# Designing a minibinder for an acidic patch on a DUF4259 protein

A tryptophan sits in a loop near the start of our target, a DUF4259 domain-containing protein from Chitinophagaceae. Beside it lies a helical surface crowded with aspartates and glutamates. Our binder has 94 residues, and every structure and binding effect described here comes from computation rather than measurement.

Target sequence: MGTWGYNYFENDAAFDYMDDIEETDDPVDMIEDIFDEATGSESLDADTGSAAIVAAAYVDRQLNGTRYSEAGDEELLPIDSFFDRNPDVDLAPYRAPAVAALRNVLGEASELRAEWSEKERDFAAWQATIEALIGRLDNAQSPLRSV

Starting binder: HRKLTPSEARLKAAKRQALRAARALKRSGDVTVTIHFTRKALVTVSVAGKNFTPEAKARIREALVVHERFEPRSEAEREFKENLLVVFREVVAQ

Predicted complex (target, then binder):
């Protein structure tokens, strides 16, 4: 499975899950299911961890307007246009489940964390990326609250 | 969340492989291959750039082998295969 960076969408598993969200008739159910899996399992496999990060990014996109693609290149990261194209999808109820899932991704039962912990410099950067997403979901507002 | 039929699973796997190939090409900076799926399973494929490296051609050639062997059993699968093969054969032929 290809990985080329530590950011939310810099791996094949993340893009695969984003493609699944685009294709499904019920993205709310799919996203709920991944959060349930990420918090309900004694062991969190790496692909589930990657998918949970993406699902949480969808919650963050809707609640905070966070932009995930480069300017002018939304075709490659459809998350940024998703709610304009799907105005009836509401992920607000999944804010707390998203945070819980992300904390488990950072936790000791996470295979994704274990894999990143072997990569000297990138481990801290990866953790910081996930913690920034948690922070946006917890605060939804001004960055001053996250200082 | 419904389980996929065997036919739906085959189409999903083929789409995933094509999307991964297109993304690998873009990451390498060789070309931009854009593949767009709708919820109606309509496929739009386009290519930007005309100077394809041997490495880009090799990746697309691998995808071609998989997709040429794919035997469609629905109109959606035929449309997917036809659209994808036209584009990927053009890239390889350059």
């Amino acid at each position: 499975m290809g990985t080329w960076g530590y950011n939310y969408f810099e791996n094949d598993a993340a893009f695969d899950y984003m493609d699944d969200i685009e294709e499904t008739d019920d993205p709310v159910d799919m996203i709920e299911d991944i959060f349930d899996e990420a918090t309900g399992s004694e062991s969190l496999d790496a692909d589930t961890g990657s998918a949970a990060i993406v699902a949480a990014a969808y919650v963050d996109r809707q609640l905070n307007g966070t932009r995930y693609s480069e300017a002018g290149d939304e075709e490659l990261l459809p998350i940024d246009s998703f709610f304009d194209r799907n105005p009836d999808v509401d992920l607000a109820p999944y804010r707390a489940p998203a945070v819980a899932a992300l904390r488990n991704v950072l936790g000791e039962a996470s295979e994704l964390r274990a894999e990143w912990s072997e990569k000297e410099r990138d481990f801290a950067a990866w953790q910081a990326t996930i913690e920034a997403l948690i922070g946006r979901l917890d605060n939804a507002q001004s960055p001053l609250r996250s200082v | 969340h419904r389980k996929l039929t065997p036919s739906e699973a085959r189409l999903k796997a083929a789409k995933r492989q094509a999307l991964r190939a297109a993304r690998a090409l873009k990451r390498s900076g060789d070309v931009t291959v854009t593949i767009h799926f709708t919820r109606k399973a309509l496929v739009t494929v386009s290519v930007a750039g005309k100077n394809f490296t041997p490495e880009a051609k090799a990746r697309i050639r691998e995808a071609l082998v998989v997709h040429e062997r794919f035997e469609p059993r629905s109109e959606a699968e035929r449309e997917f295969k036809e659209n994808l093969l036209v584009v990927f054969r053009e890239v390889v032929a350059q």

The binder's first helix makes most of the starting contacts. Its K12, K15, R16, R20 and R23 form salt bridges with the target's acids, L19 rests against target D19, and R27 lies against the tryptophan, W4. Each variant is built on, and compared with, the best design so far: the parent sequence. Mutations always refer to the binder.

## 1. R20H/K26N

Here is the prediction for R20H/K26N: binding is sharply down. In the parent, R20 rests against target M1 and D12 and forms a salt bridge with D16, while K26 only grazes target L76. The variant has no reliable pose. Histidine is shorter than arginine and mostly neutral, so losing the bridge is a plausible cause, though K26N may contribute.

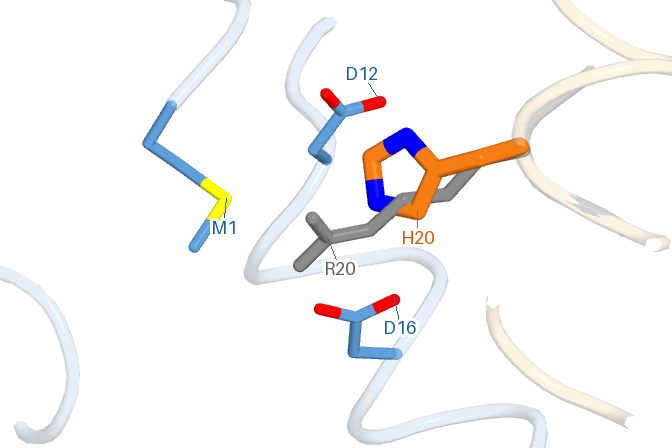
R20H overlaid on the parent's pose near target M1, D12 and D16, with the old side chain gray, the new one orange and target residues blue. Each close-up shows one of several predicted models, with close polar atoms joined by dashes; the discussion ignores those that don't recur across predictions.

## 2. K26I/R39Q

If K26I/R39Q is made, the binder is predicted to bind far worse. K26 skims target L76, and R39, in a loop, brushes target E22, T24, P27 and N86. Such light contacts do not explain why the model can no longer place the binder with confidence. Removing two positive charges may weaken attraction to this acidic surface.

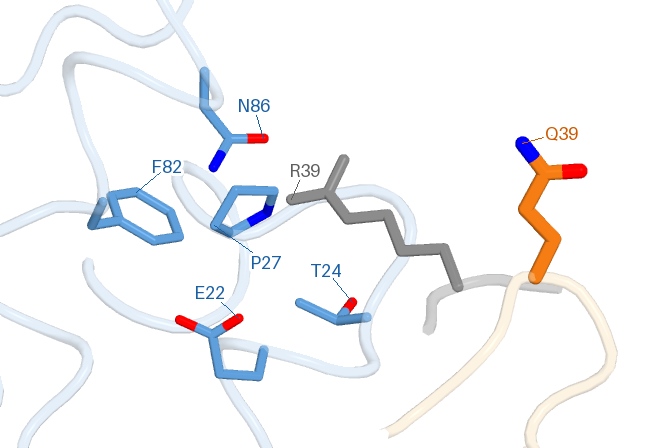
R39Q overlaid on the parent's pose near target E22, T24, P27, F82 and N86.

## 3. R20H/R27T

R20H/R27T is expected to lower affinity greatly, and no dependable pose emerges. Along with R20, this variant gives up R27, whose long side chain and flat, charged tip suit the ring of target W4. Threonine probably cannot reach as far. Both R20H variants fare badly, but each carries a second mutation.

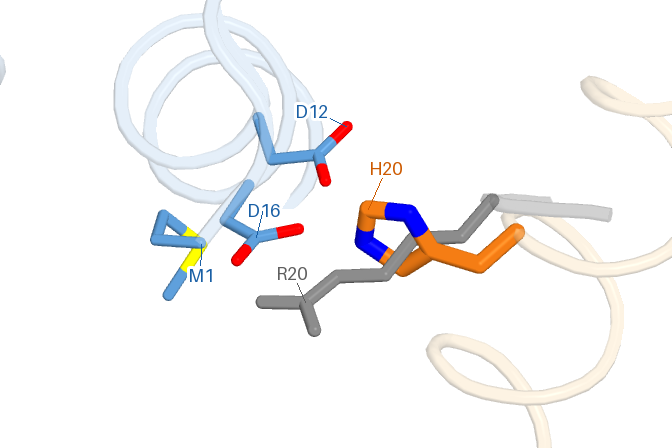
R20H overlaid on the parent's pose beside target M1, D12 and D16.

## 4. F37R/R39K

The F37R/R39K variant is predicted to associate with the target far more readily than the parent sequence. F37, on the first strand, has no lasting target contact, whereas R37 forms a salt bridge with target D19. K39 gives up the light contacts of R39 but keeps the charge.

The pose also shifts. Binder I35 meets target L76, binder R59 pairs with target D12, and binder H1 loses its backbone hydrogen bond to target D29. The new bridges are an appealing explanation, though the two mutations cannot be separated. Both carry forward.

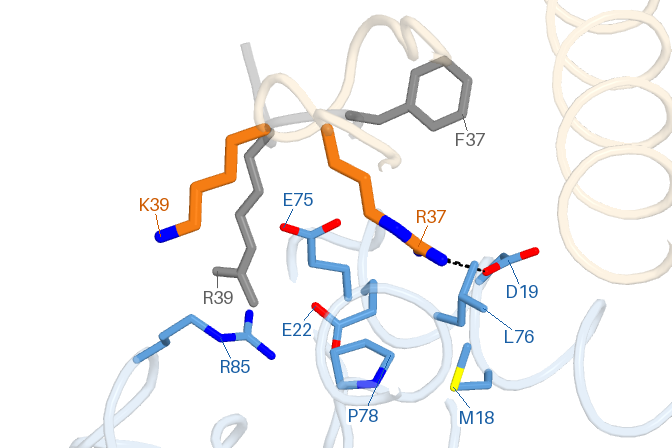
F37R and R39K with target M18, D19, E22, E75, L76, P78 and R85.

## 5. R59Y

The computed call for R59Y is that binding goes up. On the second helix, arginine's salt bridge with target D12 gives way to a tyrosine that both hydrogen-bonds to D12 and packs against it. The ring may offer a closer fit while keeping a polar link.

Elsewhere, binder R23 and K26 gain salt bridges with target E75. K26 leaves target D73 and L76, and binder L19 slips off target D19. R59Y joins the parent sequence.

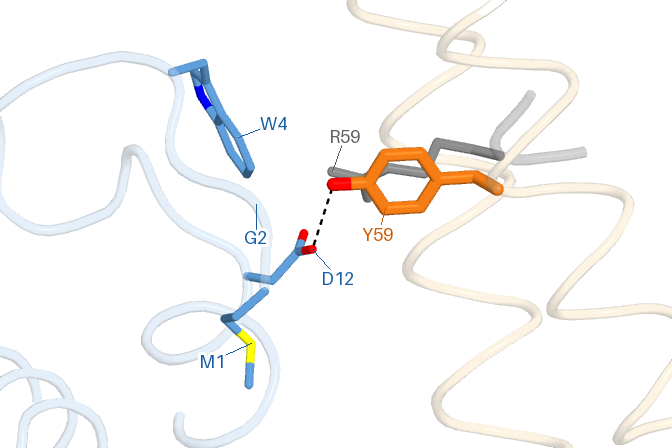
R59Y with target M1, G2, W4 and D12.

## 6. R23Y/R27Y

With R23Y/R27Y, the binder is modelled to bind much more weakly. In the parent, R23 lies against target F15 and bridges D19 and E75, while R27 covers W4. Tyrosines could in principle pack against those aromatic rings, but they cannot form salt bridges, and the variant finds no convincing pose. The parent stands.

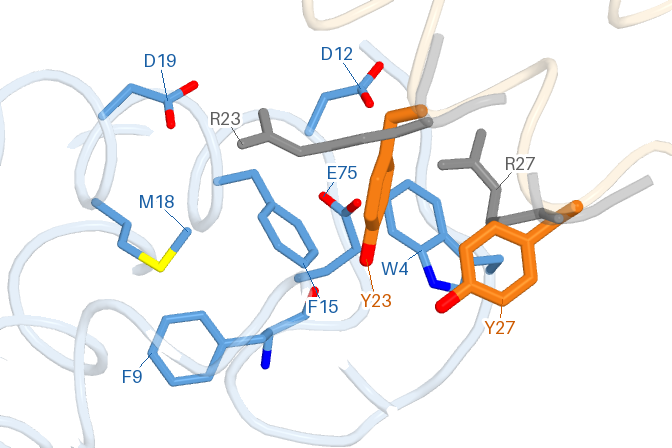
R23Y and R27Y overlaid on the parent's pose near target W4, F9, D12, F15, M18, D19 and E75.

## 7. R16H

R16H is expected to leave affinity about where it is. R16, on the first helix, packs against target D16 and forms salt bridges with D16 and D20. Histidine keeps the packing and hydrogen-bonds to D20, and binder L19 regains its contact with target D19. A full positive charge seems dispensable here. The parent is unchanged.

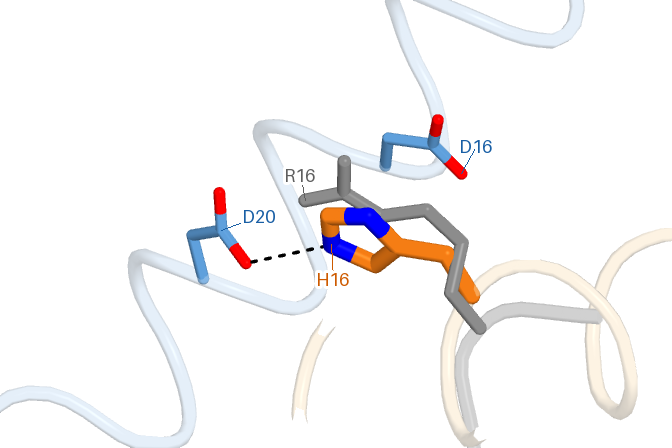
R16H with target D16 and D20.

## 8. R37Y

The R37Y variant should, by prediction, associate less readily than the parent sequence. Tyrosine packs against target E23 and hydrogen-bonds to it, but the salt bridge with D19 is gone. This single mutation shows arginine's advantage at position 37, probably through charge pairing. The same swap that helps at 59 is a setback here.

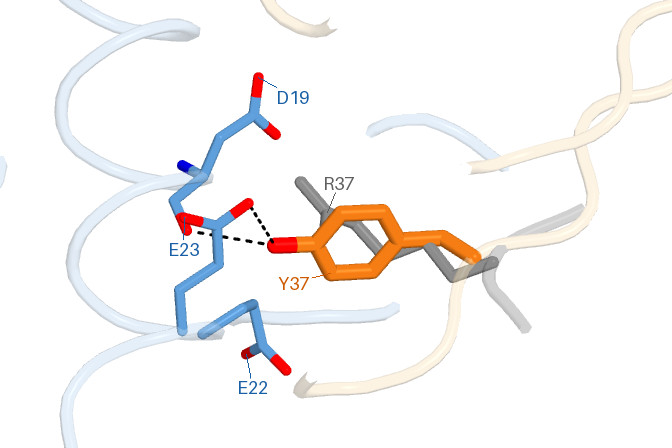
R37Y with target D19, E22 and E23.

## 9. R16H/T38D

For R16H/T38D, predicted binding is essentially flat. H16 again replaces the salt bridges with packing on target D16 and a hydrogen bond to D20, and it also bonds to the D16 backbone. Position 38, on the first strand, has no steady target contact as threonine or aspartate, which may be why an acid is tolerated. Binder H1 regains its backbone bond to target D29 and binder K12 packs against target D20, without net benefit. Neither mutation is kept.

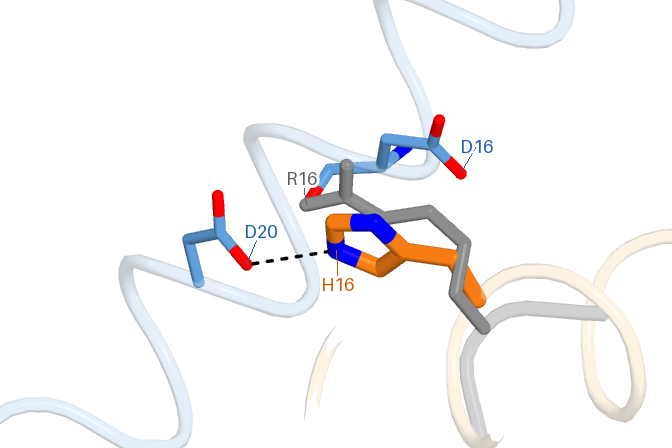
R16H beside target D16 and D20.

## 10. R27K/Y59V

If R27K/Y59V is made, the binder is expected to bind far worse, with no trustworthy pose. Lysine keeps the charge of R27 but lacks its flat tip for lying against target W4. Valine has neither the reach nor the hydroxyl that Y59 brings to target D12. Either loss could be responsible.

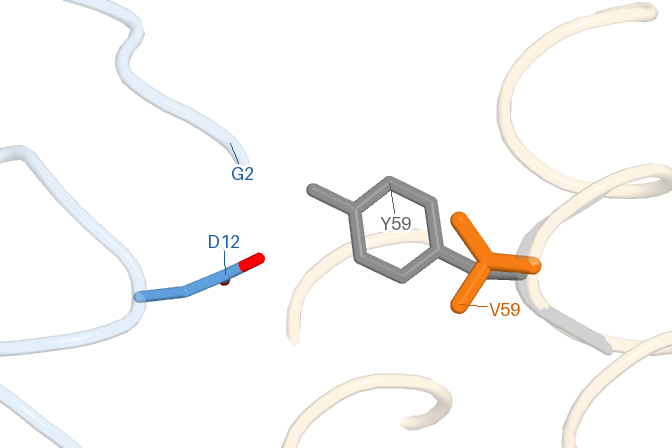
Y59V overlaid on the parent's pose near target G2 and D12.

## 11. K12M/K26R

K12M/K26R is predicted to lower affinity. Uncharged methionine drops K12's salt bridge with target D20 and finds no steady replacement. R26 packs and pairs with target E75 just as lysine does, but binder R23 loses its own bridge to E75. The lost bridges probably account for the decline, and both lysines stay.

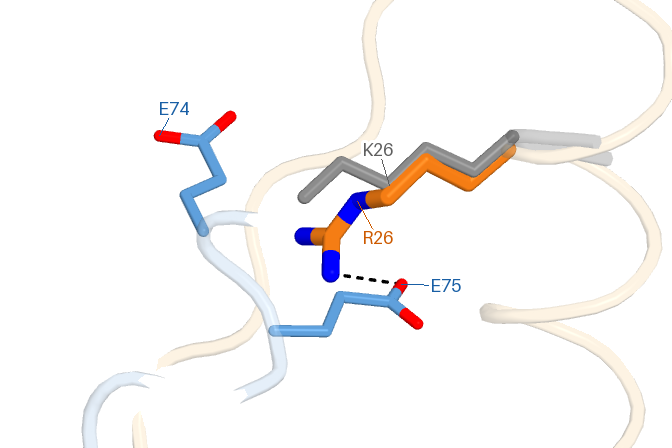
K26R with target E74 and E75.

## 12. R23K/A41E

The R23K/A41E variant is computed to associate far less readily than the parent sequence, and its pose is uncertain. Lysine may struggle to span target F15, D19 and E75 as R23 does. Meanwhile A41, on the second strand, sits against target E23, so a glutamate there would put like charges together. We cannot tell which matters more.

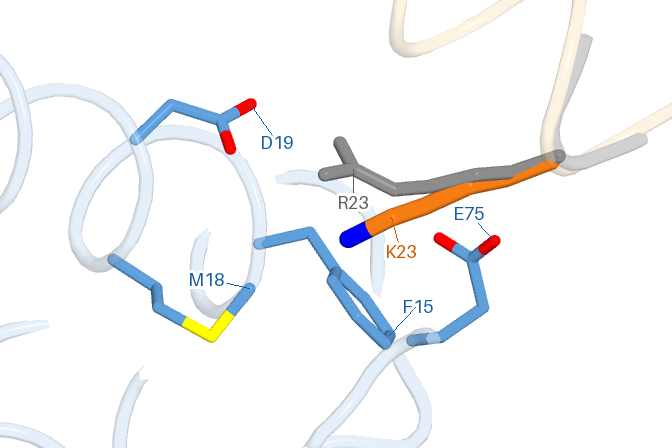
R23K overlaid on the parent's pose near target F15, M18, D19 and E75.

## 13. A48Q/Y59E

Here is the forecast for A48Q/Y59E: binding is steeply down. Position 48, on the second strand, has no steady target contact before or after. E59 loses tyrosine's packing and hydrogen bond with target D12, and probably repels that acid, making it the likelier culprit. Binder R23 also loses its bridge to target E75, while binder H1 picks up a contact with target D33.

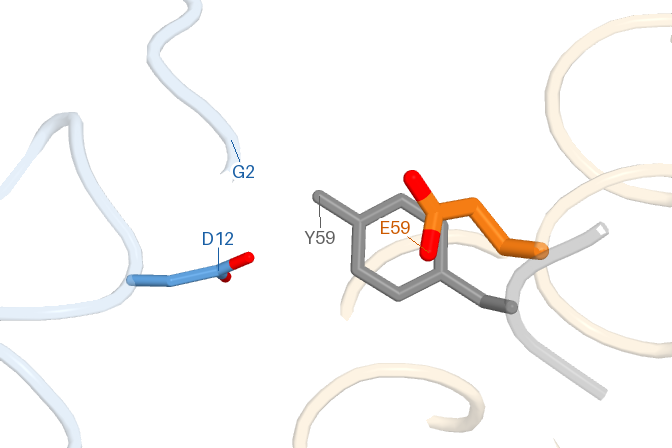
Y59E with target G2 and D12.

## 14. K15N/R27W

With K15N/R27W in place, the model predicts much poorer binding and cannot settle on a pose. Asparagine cannot reproduce K15's salt bridge with target E23. Tryptophan at 27 might stack on target W4, but it is bulky and uncharged. The pair removes two positive charges, and neither mutation is tested alone.

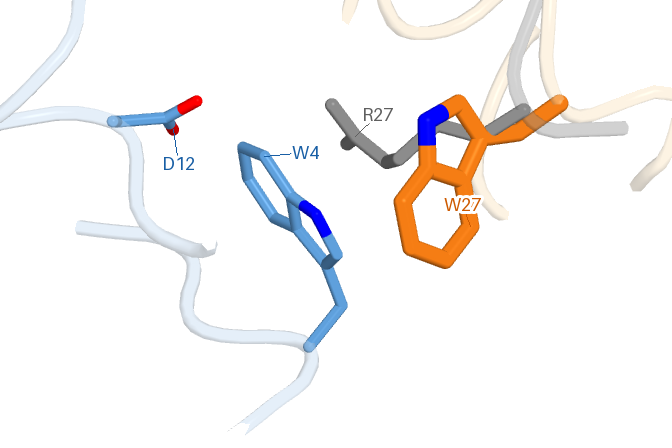
R27W overlaid on the parent's pose near target W4 and D12.

## 15. R16H/H67L

R16H/H67L is expected to raise affinity. H16 again trades salt bridges for packing on target D16 and hydrogen bonds to its backbone and to D20. Binder H1 gains packing on target D29 and hydrogen bonds to D29 and D33.

Since R16H alone is neutral, the gain points to H67L, at least in this pairing. Yet position 67, on the second helix, has no steady target contact as either residue. Leucine may stabilize the helix, but the contacts do not establish a cause. Both mutations are kept.

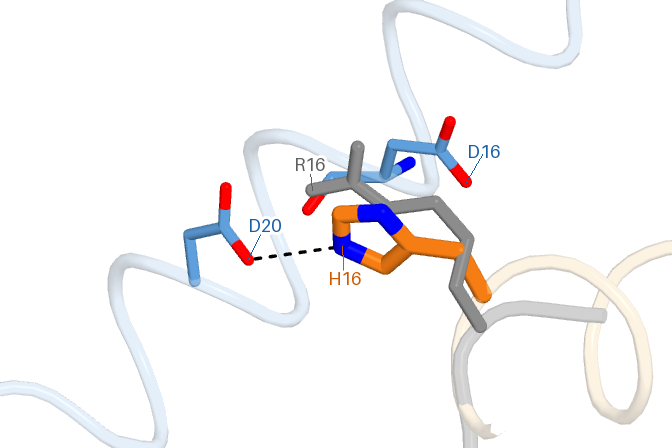
R16H next to target D16 and D20.

## What this target wants

The best design carries R16H/F37R/R39K/R59Y/H67L. It has a confidently modelled interface and is predicted to bind far better than the starting binder.

Final binder: HRKLTPSEARLKAAKHQALRAARALKRSGDVTVTIHRTKKALVTVSVAGKNFTPEAKAYIREALVVLERFEPRSEAEREFKENLLVVFREVVAQ

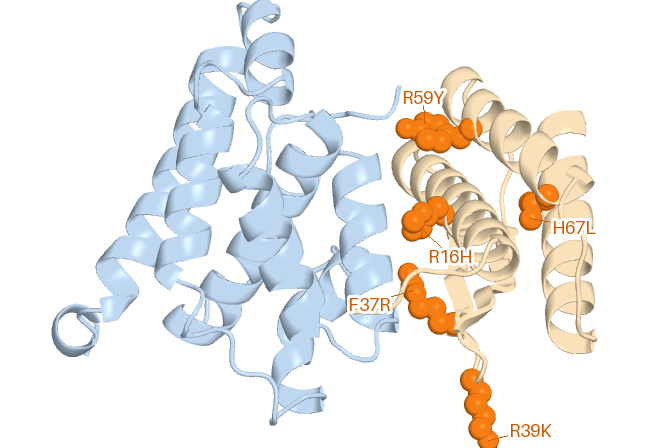
The final complex, with the target pale blue, the binder pale orange and side chains that differ from the start as orange spheres.

The predictions favor a first helix rich in long, positive side chains. Binder K12, K15 and K26 pair with target D20, E23 and E74/E75, respectively. Arginines at 20, 23 and 27 lie against target D12, F15 and W4, with R20 also bridging D16 and R23 bridging D19 and E75. Every variant replacing one of these arginines fares far worse, though always alongside another mutation.

Beyond that helix, the predictions favor arginine at 37 for target D19, and tyrosine at 59, which packs against target M1 and D12 and hydrogen-bonds to D12 and the G2 backbone. Position 16 accepts histidine, and leucine at 67 appears to help indirectly. They argue against removing several positive charges at once, assuming lysine can stand in for arginine at 23 or 27, or placing acids opposite the target's own, as at 41 and 59.